The starting design is a 77-residue minibinder set against the acyl carrier protein of Stutzerimonas nitrititolerans.

Target sequence: MAIVTSQEIKNAFLKANVDFDINTLKADVAFREQGVDSLDFATLLLSIEEAFGVSIPDDKMESLQTIDQICSFVVEHTA

Starting binder sequence: HPFFFLSFLKYQGPVGQEVAERLIRNHPEAIEIFERMSRREVMRIILDVFHEARKRGEPLDPEKIEREIVRKAEERQ

Structure prediction before any mutation:
Amino acid sequence: MAIVTSQEIKNAFLKANVDFDINTLKADVAFREQGVDSLDFATLLLSIEEAFGVSIPDDKMESLQTIDQICSFVVEHTA
Amino acid sequence: HPFFFLSFLKYQGPVGQEVAERLIRNHPEAIEIFERMSRREVMRIILDVFHEARKRGEPLDPEKIEREIVRKAEERQ
């Protein structure tokens, strides 16, 4: 089972069409507390689905508020 | 998911909600096209339209966004 680091998540975000600098993101801070709006947030999650081949259920999107939480989700759902 | 397209569009905020209402009223055929698409393809289209509109630096215009969404639905058919 592979470990997914916050840097690997940020690397996937680099392909996302968002309007802010990915490198400013802190891994343990909620996206909305870092100025990521709903449009950019949805765009980031889509880039994760595409990069890691996972599906994020609609009702799960609200629980994935940090890069660390996305790391855990990807590890759990790629096994 | 028969309602994913409209739900995701409304998720984008008040402009998205107005665009959804306009599509239901004016372009039900476009909604049918999107309901046959995969979730990821629907998300890609909606997000691309909203990002392009925001990059133009103008206030988001529901009528213009509506037209772009209809155009993309027709291109994918």

Every complex here is modeled, and every binding outcome is predicted from those models rather than measured.

Binder helix 4 makes most of the interface. Its Met43, Leu47 and Phe50 cover a largely nonpolar strip formed by target Leu39, Ala42, Thr43 and Leu46. At one end, binder Arg39 and Arg40 pair with target Glu49, and binder Arg44 with target Glu50. At the other, binder His51 and Lys55 hydrogen-bond to target Asn17, while binder Arg54 bridges to target Asp19, Asp37 and Asp40. From helix 1, binder Phe4, Phe8 and Tyr11 rest against target Asp58, Ala42 and Ser38, respectively.

## Mutant 1

Relative to the starting design, Tyr11Glu+His51Lys gives a predicted binder of about equal strength. Glu11 gives up the tyrosine's contact with target Ser38. Lys51 still meets target Asn17 and Leu39, but trades a hydrogen bond to Thr43 for a salt bridge with Asp40. Elsewhere, binder Arg40 loses its bridge to target Glu49. Gains and losses may cancel, and neither swap is kept.

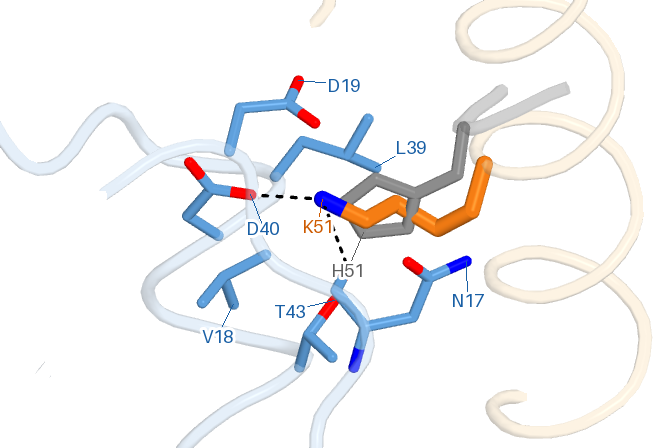
His51Lys near target Asn17, Leu39, Asp40 and Thr43, with the old side chain gray, the new one orange and target residues blue. Here and below, any dashes link polar atoms that lie close in one sampled model; the description keeps to bonds found in a majority of the models.

## Mutant 2

Here is what Phe4Gln+Arg39Gln+Leu47Ile does: it lowers predicted affinity. The binder cannot be placed reliably, so its new contacts are unknown. The swaps remove a ring beside target Asp58, neutralize a partner of target Glu49 and reshape the side chain over target Ala42, Thr43 and Leu46. Any of these could contribute.

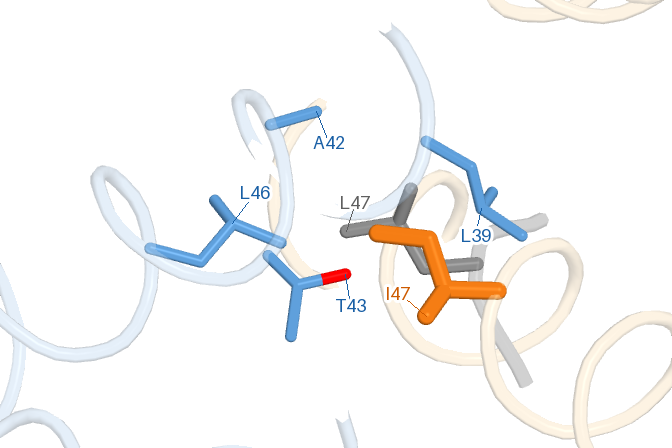
Leu47Ile with target Leu39, Ala42, Thr43 and Leu46.

## Mutant 3

His1Phe is classed as affinity-neutral in the prediction. The terminal histidine only grazes target Asp58, and phenylalanine finds no lasting partner. Binder Tyr11 picks up target Phe41 while binder Phe4 leaves Asp58. The terminus seems to contribute little, and the starting design stays.

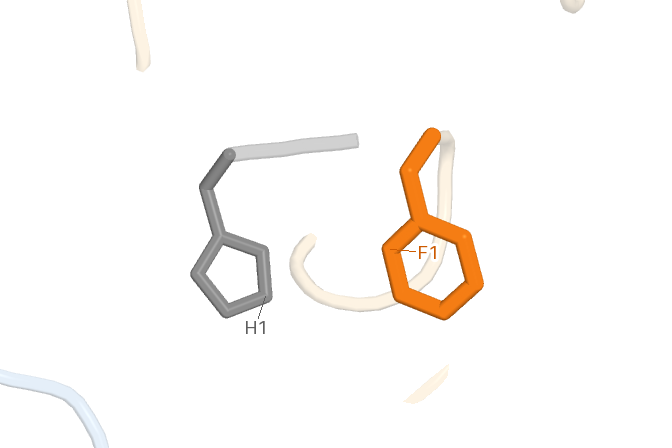
His1Phe, with the old binder laid onto the new pose and no target residue close enough to draw.

## Mutant 4

The binder is modified through Leu47His, and its predicted affinity falls sharply. Leucine lies against target Ala42, Thr43 and Leu46, whereas histidine yields no dependable binding arrangement. A polar ring is probably costly to bury on this strip, where its nitrogens would shed water with few partners to compensate.

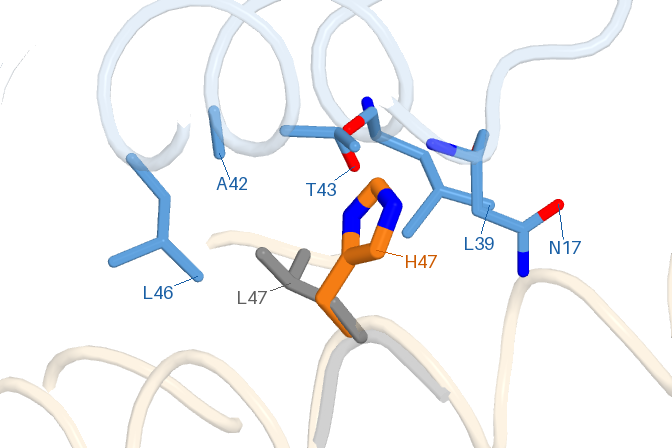
Leu47His laid onto the earlier design's pose, near target Leu39, Ala42, Thr43 and Leu46.

## Mutant 5

Following Tyr11Phe+Arg40Ser+Leu47Ala, computed affinity drops far below that of the best design so far. No trustworthy complex emerges. Serine cannot reproduce the salt bridge from binder Arg40 to target Glu49, and alanine likely leaves a gap where Leu47 covers the strip. Phe11 lacks the hydroxyl of the tyrosine beside target Ser38. This mutant cannot separate their effects.

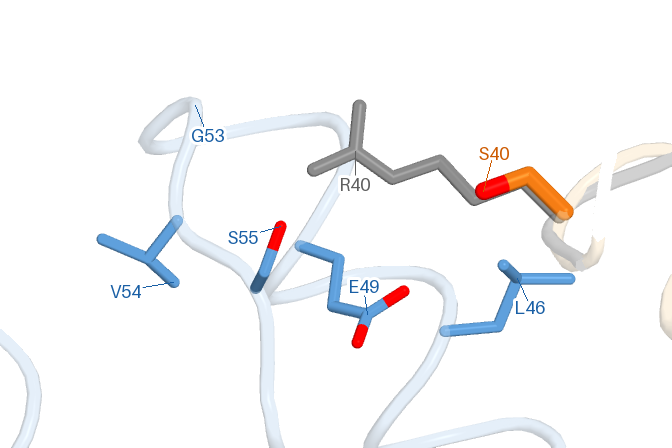
Arg40Ser laid onto the earlier design's pose, near target Leu46, Glu49 and Val54.

## Mutant 6

Against the best design so far, Arg40Pro makes a roughly equivalent binder in the model. Arginine's salt bridge to target Glu49 and hydrogen bond to the Val54 backbone disappear, and proline merely brushes target Leu46 and Glu50. The arginine appears dispensable, perhaps because binder Arg39 and Arg44 also serve this acidic patch. The swap is not carried forward.

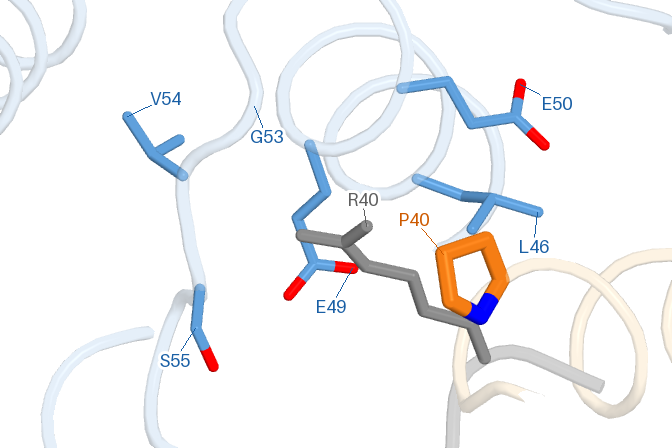
Arg40Pro beside target Leu46, Glu49, Glu50 and Val54.

## Mutant 7

What Phe4Trp does is leave predicted affinity about unchanged. The larger ring does not hold phenylalanine's contact with target Asp58. Binder Gln12 gains a hydrogen bond to target Ser38, and binder Arg54 stops leaning on target Asp19. Position 4 looks peripheral, and phenylalanine stays.

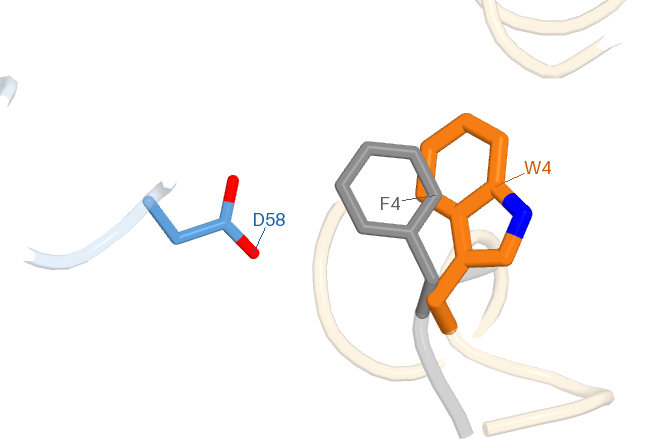
Phe4Trp with target Asp58.

## Mutant 8

For His51Gln, the predicted classification is affinity-enhancing. Glutamine keeps histidine's hydrogen bonds to the target Asn17 backbone and Thr43, still lies against Asn17 and Leu39, and adds a hydrogen bond to Asp40. Binder Asp48 and Glu52 also gain hydrogen bonds to target Asn17. The flexible amide, both donor and acceptor, seems to fit this polar cluster well enough to outweigh some lost packing elsewhere. This becomes the best design so far.

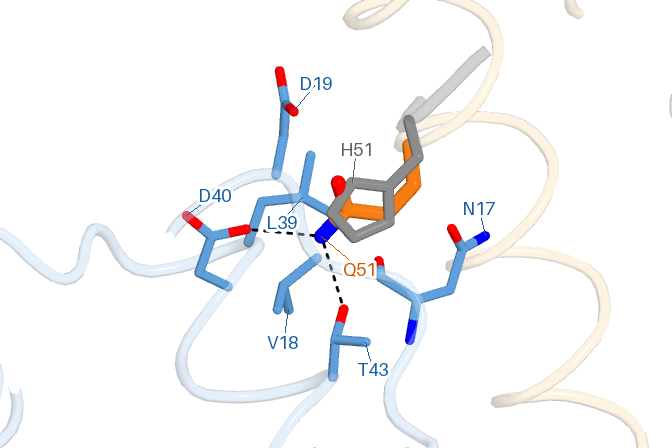
His51Gln among target Asn17, Leu39, Asp40 and Thr43.

## Mutant 9

The binder is changed through Gln51Lys, and its modeled affinity falls steeply. Lysine retains the bonds to the target Asn17 backbone and Thr43, but misses Asp40, which it reaches in mutant 1. Binder Asp48 and Glu52 release target Asn17, and binder Leu47 leaves target Leu46. Positive charge apparently cannot replace the network around the amide.

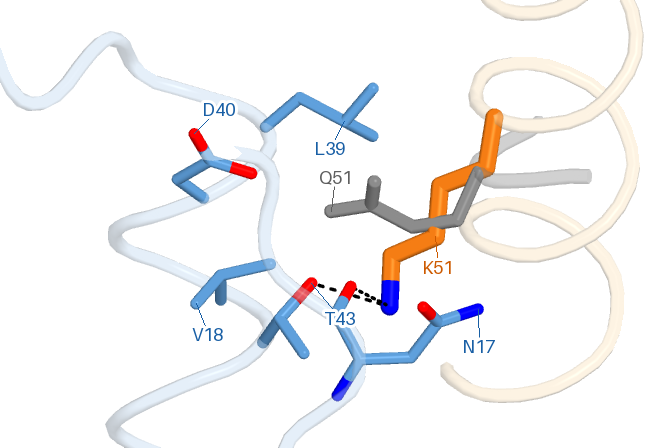
Gln51Lys among target Asn17, Leu39, Asp40 and Thr43.

## Mutant 10

Expected affinity following Leu47Gly, with the best design so far as reference, decreases greatly. The side chain covering target Ala42 and Leu46 is gone, and the binder's placement becomes uncertain. Glycine probably empties the middle of the interface and may also loosen helix 4.

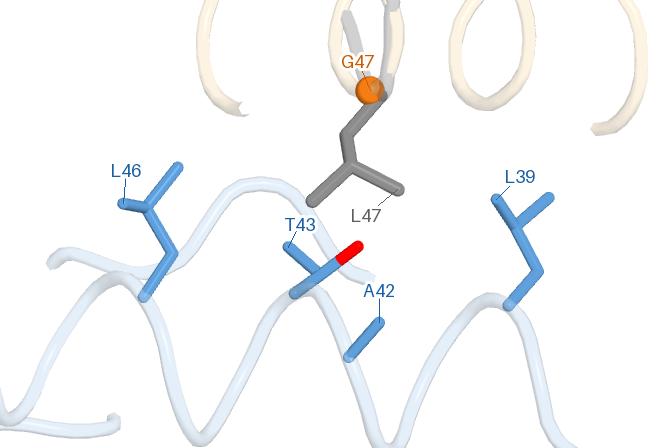
Leu47Gly laid onto the earlier design's pose, near target Leu39, Ala42, Thr43 and Leu46.

## Mutant 11

Relative to the best design so far, Leu47Phe+Lys55Met makes a poorer predicted binder. It sits differently, with Phe47 against target Asp37 and Leu39 instead of Ala42 and Leu46. Met55 loses lysine's hydrogen bond to target Asn17. The ring may be too bulky for leucine's seat, though the missing polar contact could also matter.

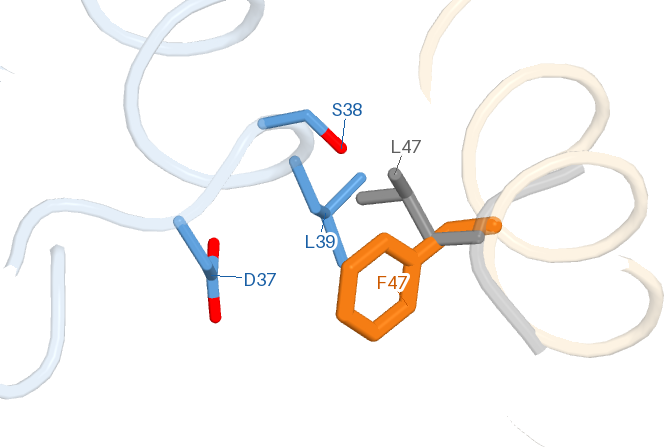
Leu47Phe near target Asp37, Ser38 and Leu39, with the old binder laid onto the new pose.

## Mutant 12

Here is the effect of Phe50Arg+Gln51Lys+Glu52Ser: it greatly lowers computed affinity. The model offers no convincing placement. Arg50 puts a charge where a ring covered target Leu39, Lys51 replaces the amide bonded to target Asp40, and Ser52 shortens a partner of target Asn17. Gln51Lys is already damaging alone, so the cost of the others is unclear.

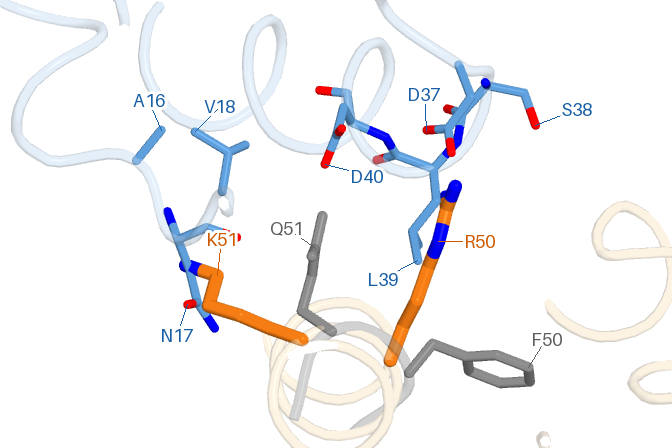
Gln51Lys and Phe50Arg laid onto the earlier design's pose, near target Asn17, Asp37, Leu39 and Asp40.

## Mutant 13

Arg39Asn+Leu47Ile+Gln51His is classed as strongly affinity-reducing in the prediction. Asn39 loses the salt bridge that arginine makes with target Asp58 in the best design so far. His51 holds only target Asn17, giving up Leu39, Asp40 and Thr43. Ile47 still covers target Ala42 and Leu46 and adds Leu39. The lost polar contacts are a plausible cause, although isoleucine is never tested alone.

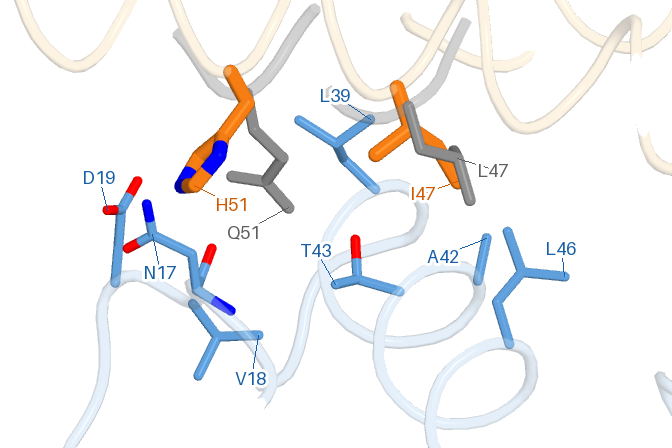
Gln51His and Leu47Ile with target Asn17, Leu39, Ala42, Thr43 and Leu46.

## Mutant 14

Through Ser7Lys+Ile31Val+Gln51His the binder is altered, and its predicted affinity falls. Positions 7 and 31, in helices 1 and 3, have no stable contact with the target before or after. Histidine forfeits the bond to target Asp40, and binder Asp48 and Glu52 let go of target Asn17. This reverses the gains of mutant 8, pointing to position 51 as the likely cause.

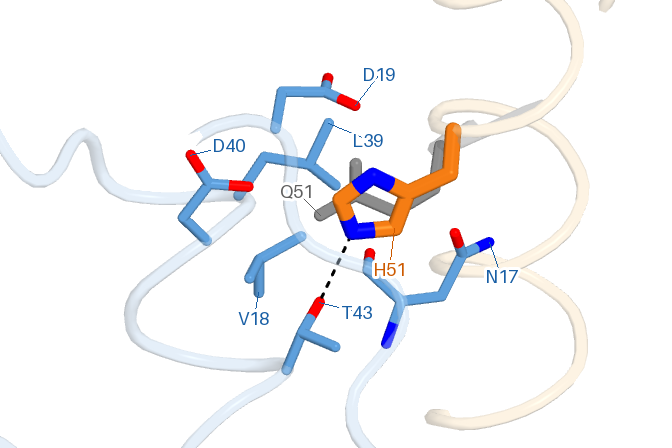
Gln51His among target Asn17, Leu39, Asp40 and Thr43.

## Mutant 15

Following Ile24Arg+Lys55Arg, modeled affinity increases over the best design so far. Arg55 keeps the hydrogen bond to target Asn17 and adds a salt bridge with Asp19, although binder Glu52 loses its own bond to Asn17. Position 24, in helix 2, has no steady target partner either way. Arginine's longer reach and broad charged tip at 55 probably explain the gain, but the swaps are not tested separately. Both are carried forward.

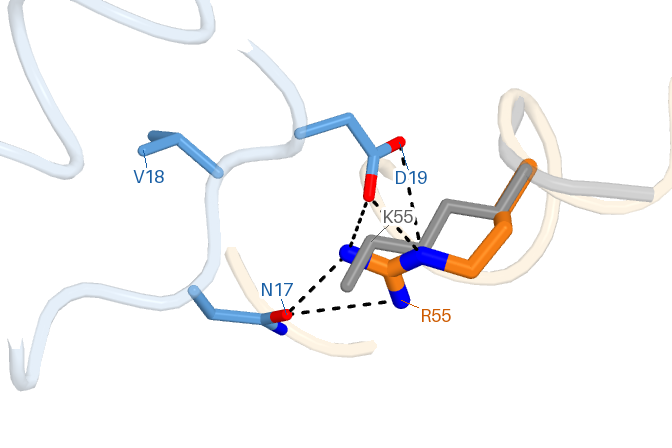
Lys55Arg beside target Asn17, Val18 and Asp19.

## Mutant 16

Compared with the best design so far, Arg39Lys+Leu47Ala makes a far poorer predicted binder. No reliable complex is found. Lysine keeps the charge but may not reproduce arginine's links to target Glu49, Asp58 and the Ile56 backbone. Alanine removes most of the side chain covering target Ala42 and Leu46. Earlier losses at position 47 make it the stronger suspect.

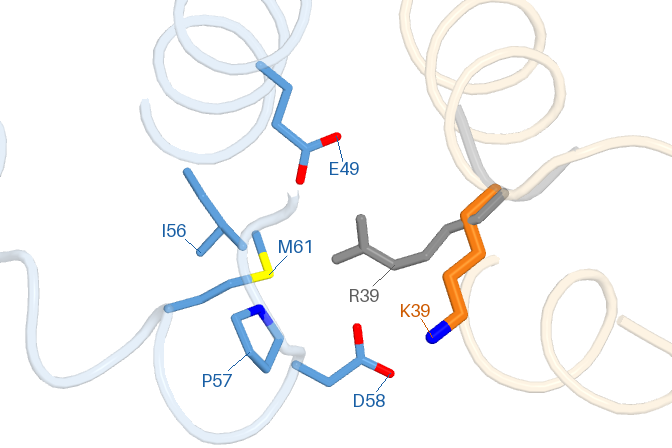
Arg39Lys laid onto the earlier design's pose, near target Glu49, Ile56 and Asp58.

## Mutant 17

Here is what Tyr11Phe+Gln12Leu+Lys64Arg does: it raises predicted affinity. Before the swaps, binder Tyr11 only skims target Glu62, and binder Gln12 hardly reaches target Leu39. Now Phe11 nestles against target Phe41, Met61 and Glu62, Leu12 settles on Leu39, and binder Phe8 regains target Ala42. Position 64, in helix 5, makes no lasting contact in either form. A more hydrophobic helix 1 likely seats better, though no single swap can be credited. All three are kept.

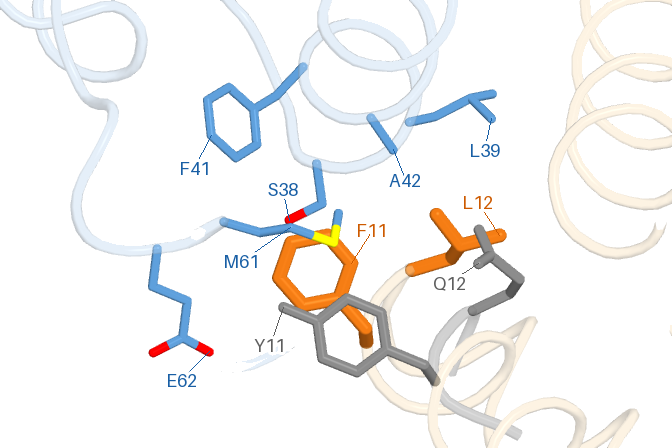
Tyr11Phe and Gln12Leu with target Leu39, Phe41, Ala42, Met61 and Glu62.

## Mutant 18

For Phe50Trp, the computed classification is strongly affinity-reducing. Tryptophan still lies on target Leu39, but binder Phe11 loses target Met61 and binder Arg55 loses its bridge to target Asp19. New contacts between binder His1 and target Asp58 do not compensate. The bigger ring may nudge both contacting helices out of position.

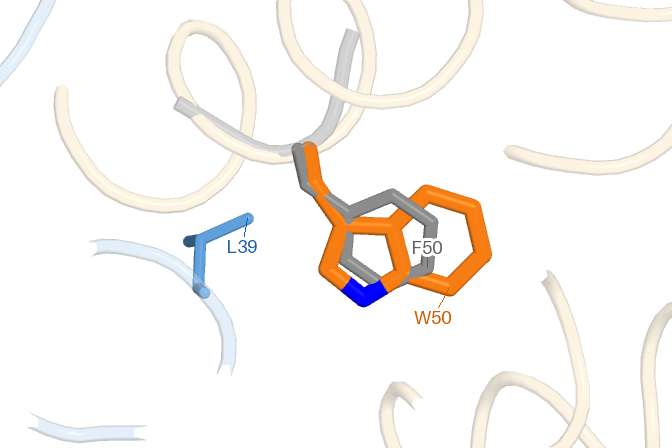
Phe50Trp against target Leu39.

## Final design

The best design overall is mutant 17, which carries Tyr11Phe+Gln12Leu+Ile24Arg+His51Gln+Lys55Arg+Lys64Arg. It is predicted to bind far better than the starting design, and its interface is modeled with confidence.

Final binder sequence: HPFFFLSFLKFLGPVGQEVAERLRRNHPEAIEIFERMSRREVMRIILDVFQEARRRGEPLDPERIEREIVRKAEERQ

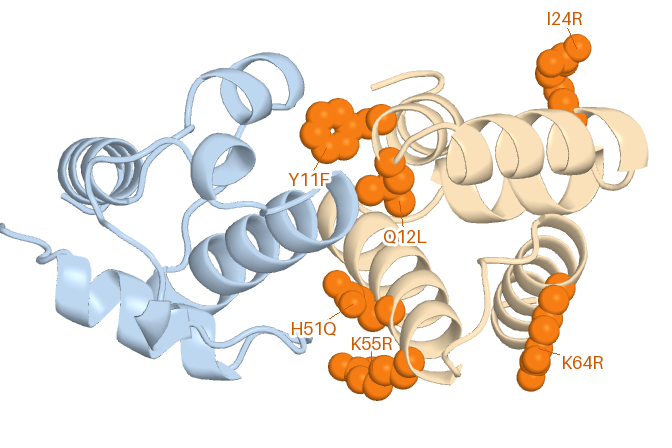
The whole final complex, with the target pale blue, the binder pale orange and side chains that differ from the start as orange spheres.

## What this target wants

The predictions favor a helix with a closely fitted nonpolar middle and positive charge at both ends. Binder Leu47 belongs over target Ala42, Thr43 and Leu46, flanked by binder Met43 and Phe50. On helix 1, the predictions favor Phe11 and Leu12 together, extending hydrophobic cover across target Leu39, Phe41 and Met61.

At the polar edge, glutamine is preferred at binder position 51, linking target Asn17, Asp40 and Thr43. Arginines at binder positions 54 and 55 suit target Asp19, Asp37 and Asp40, while those at 39 and 44 meet target Glu49, Glu50 and Asp58. Binder positions 1, 4 and 40 tolerate the single swaps tried.

The clearest things to avoid are histidine or glycine at 47, tryptophan at 50, and lysine in place of Gln51. Every mutant that replaces Leu47, alone or in combination, is predicted to bind worse. The gains come from designs that leave this center intact and add contacts around it.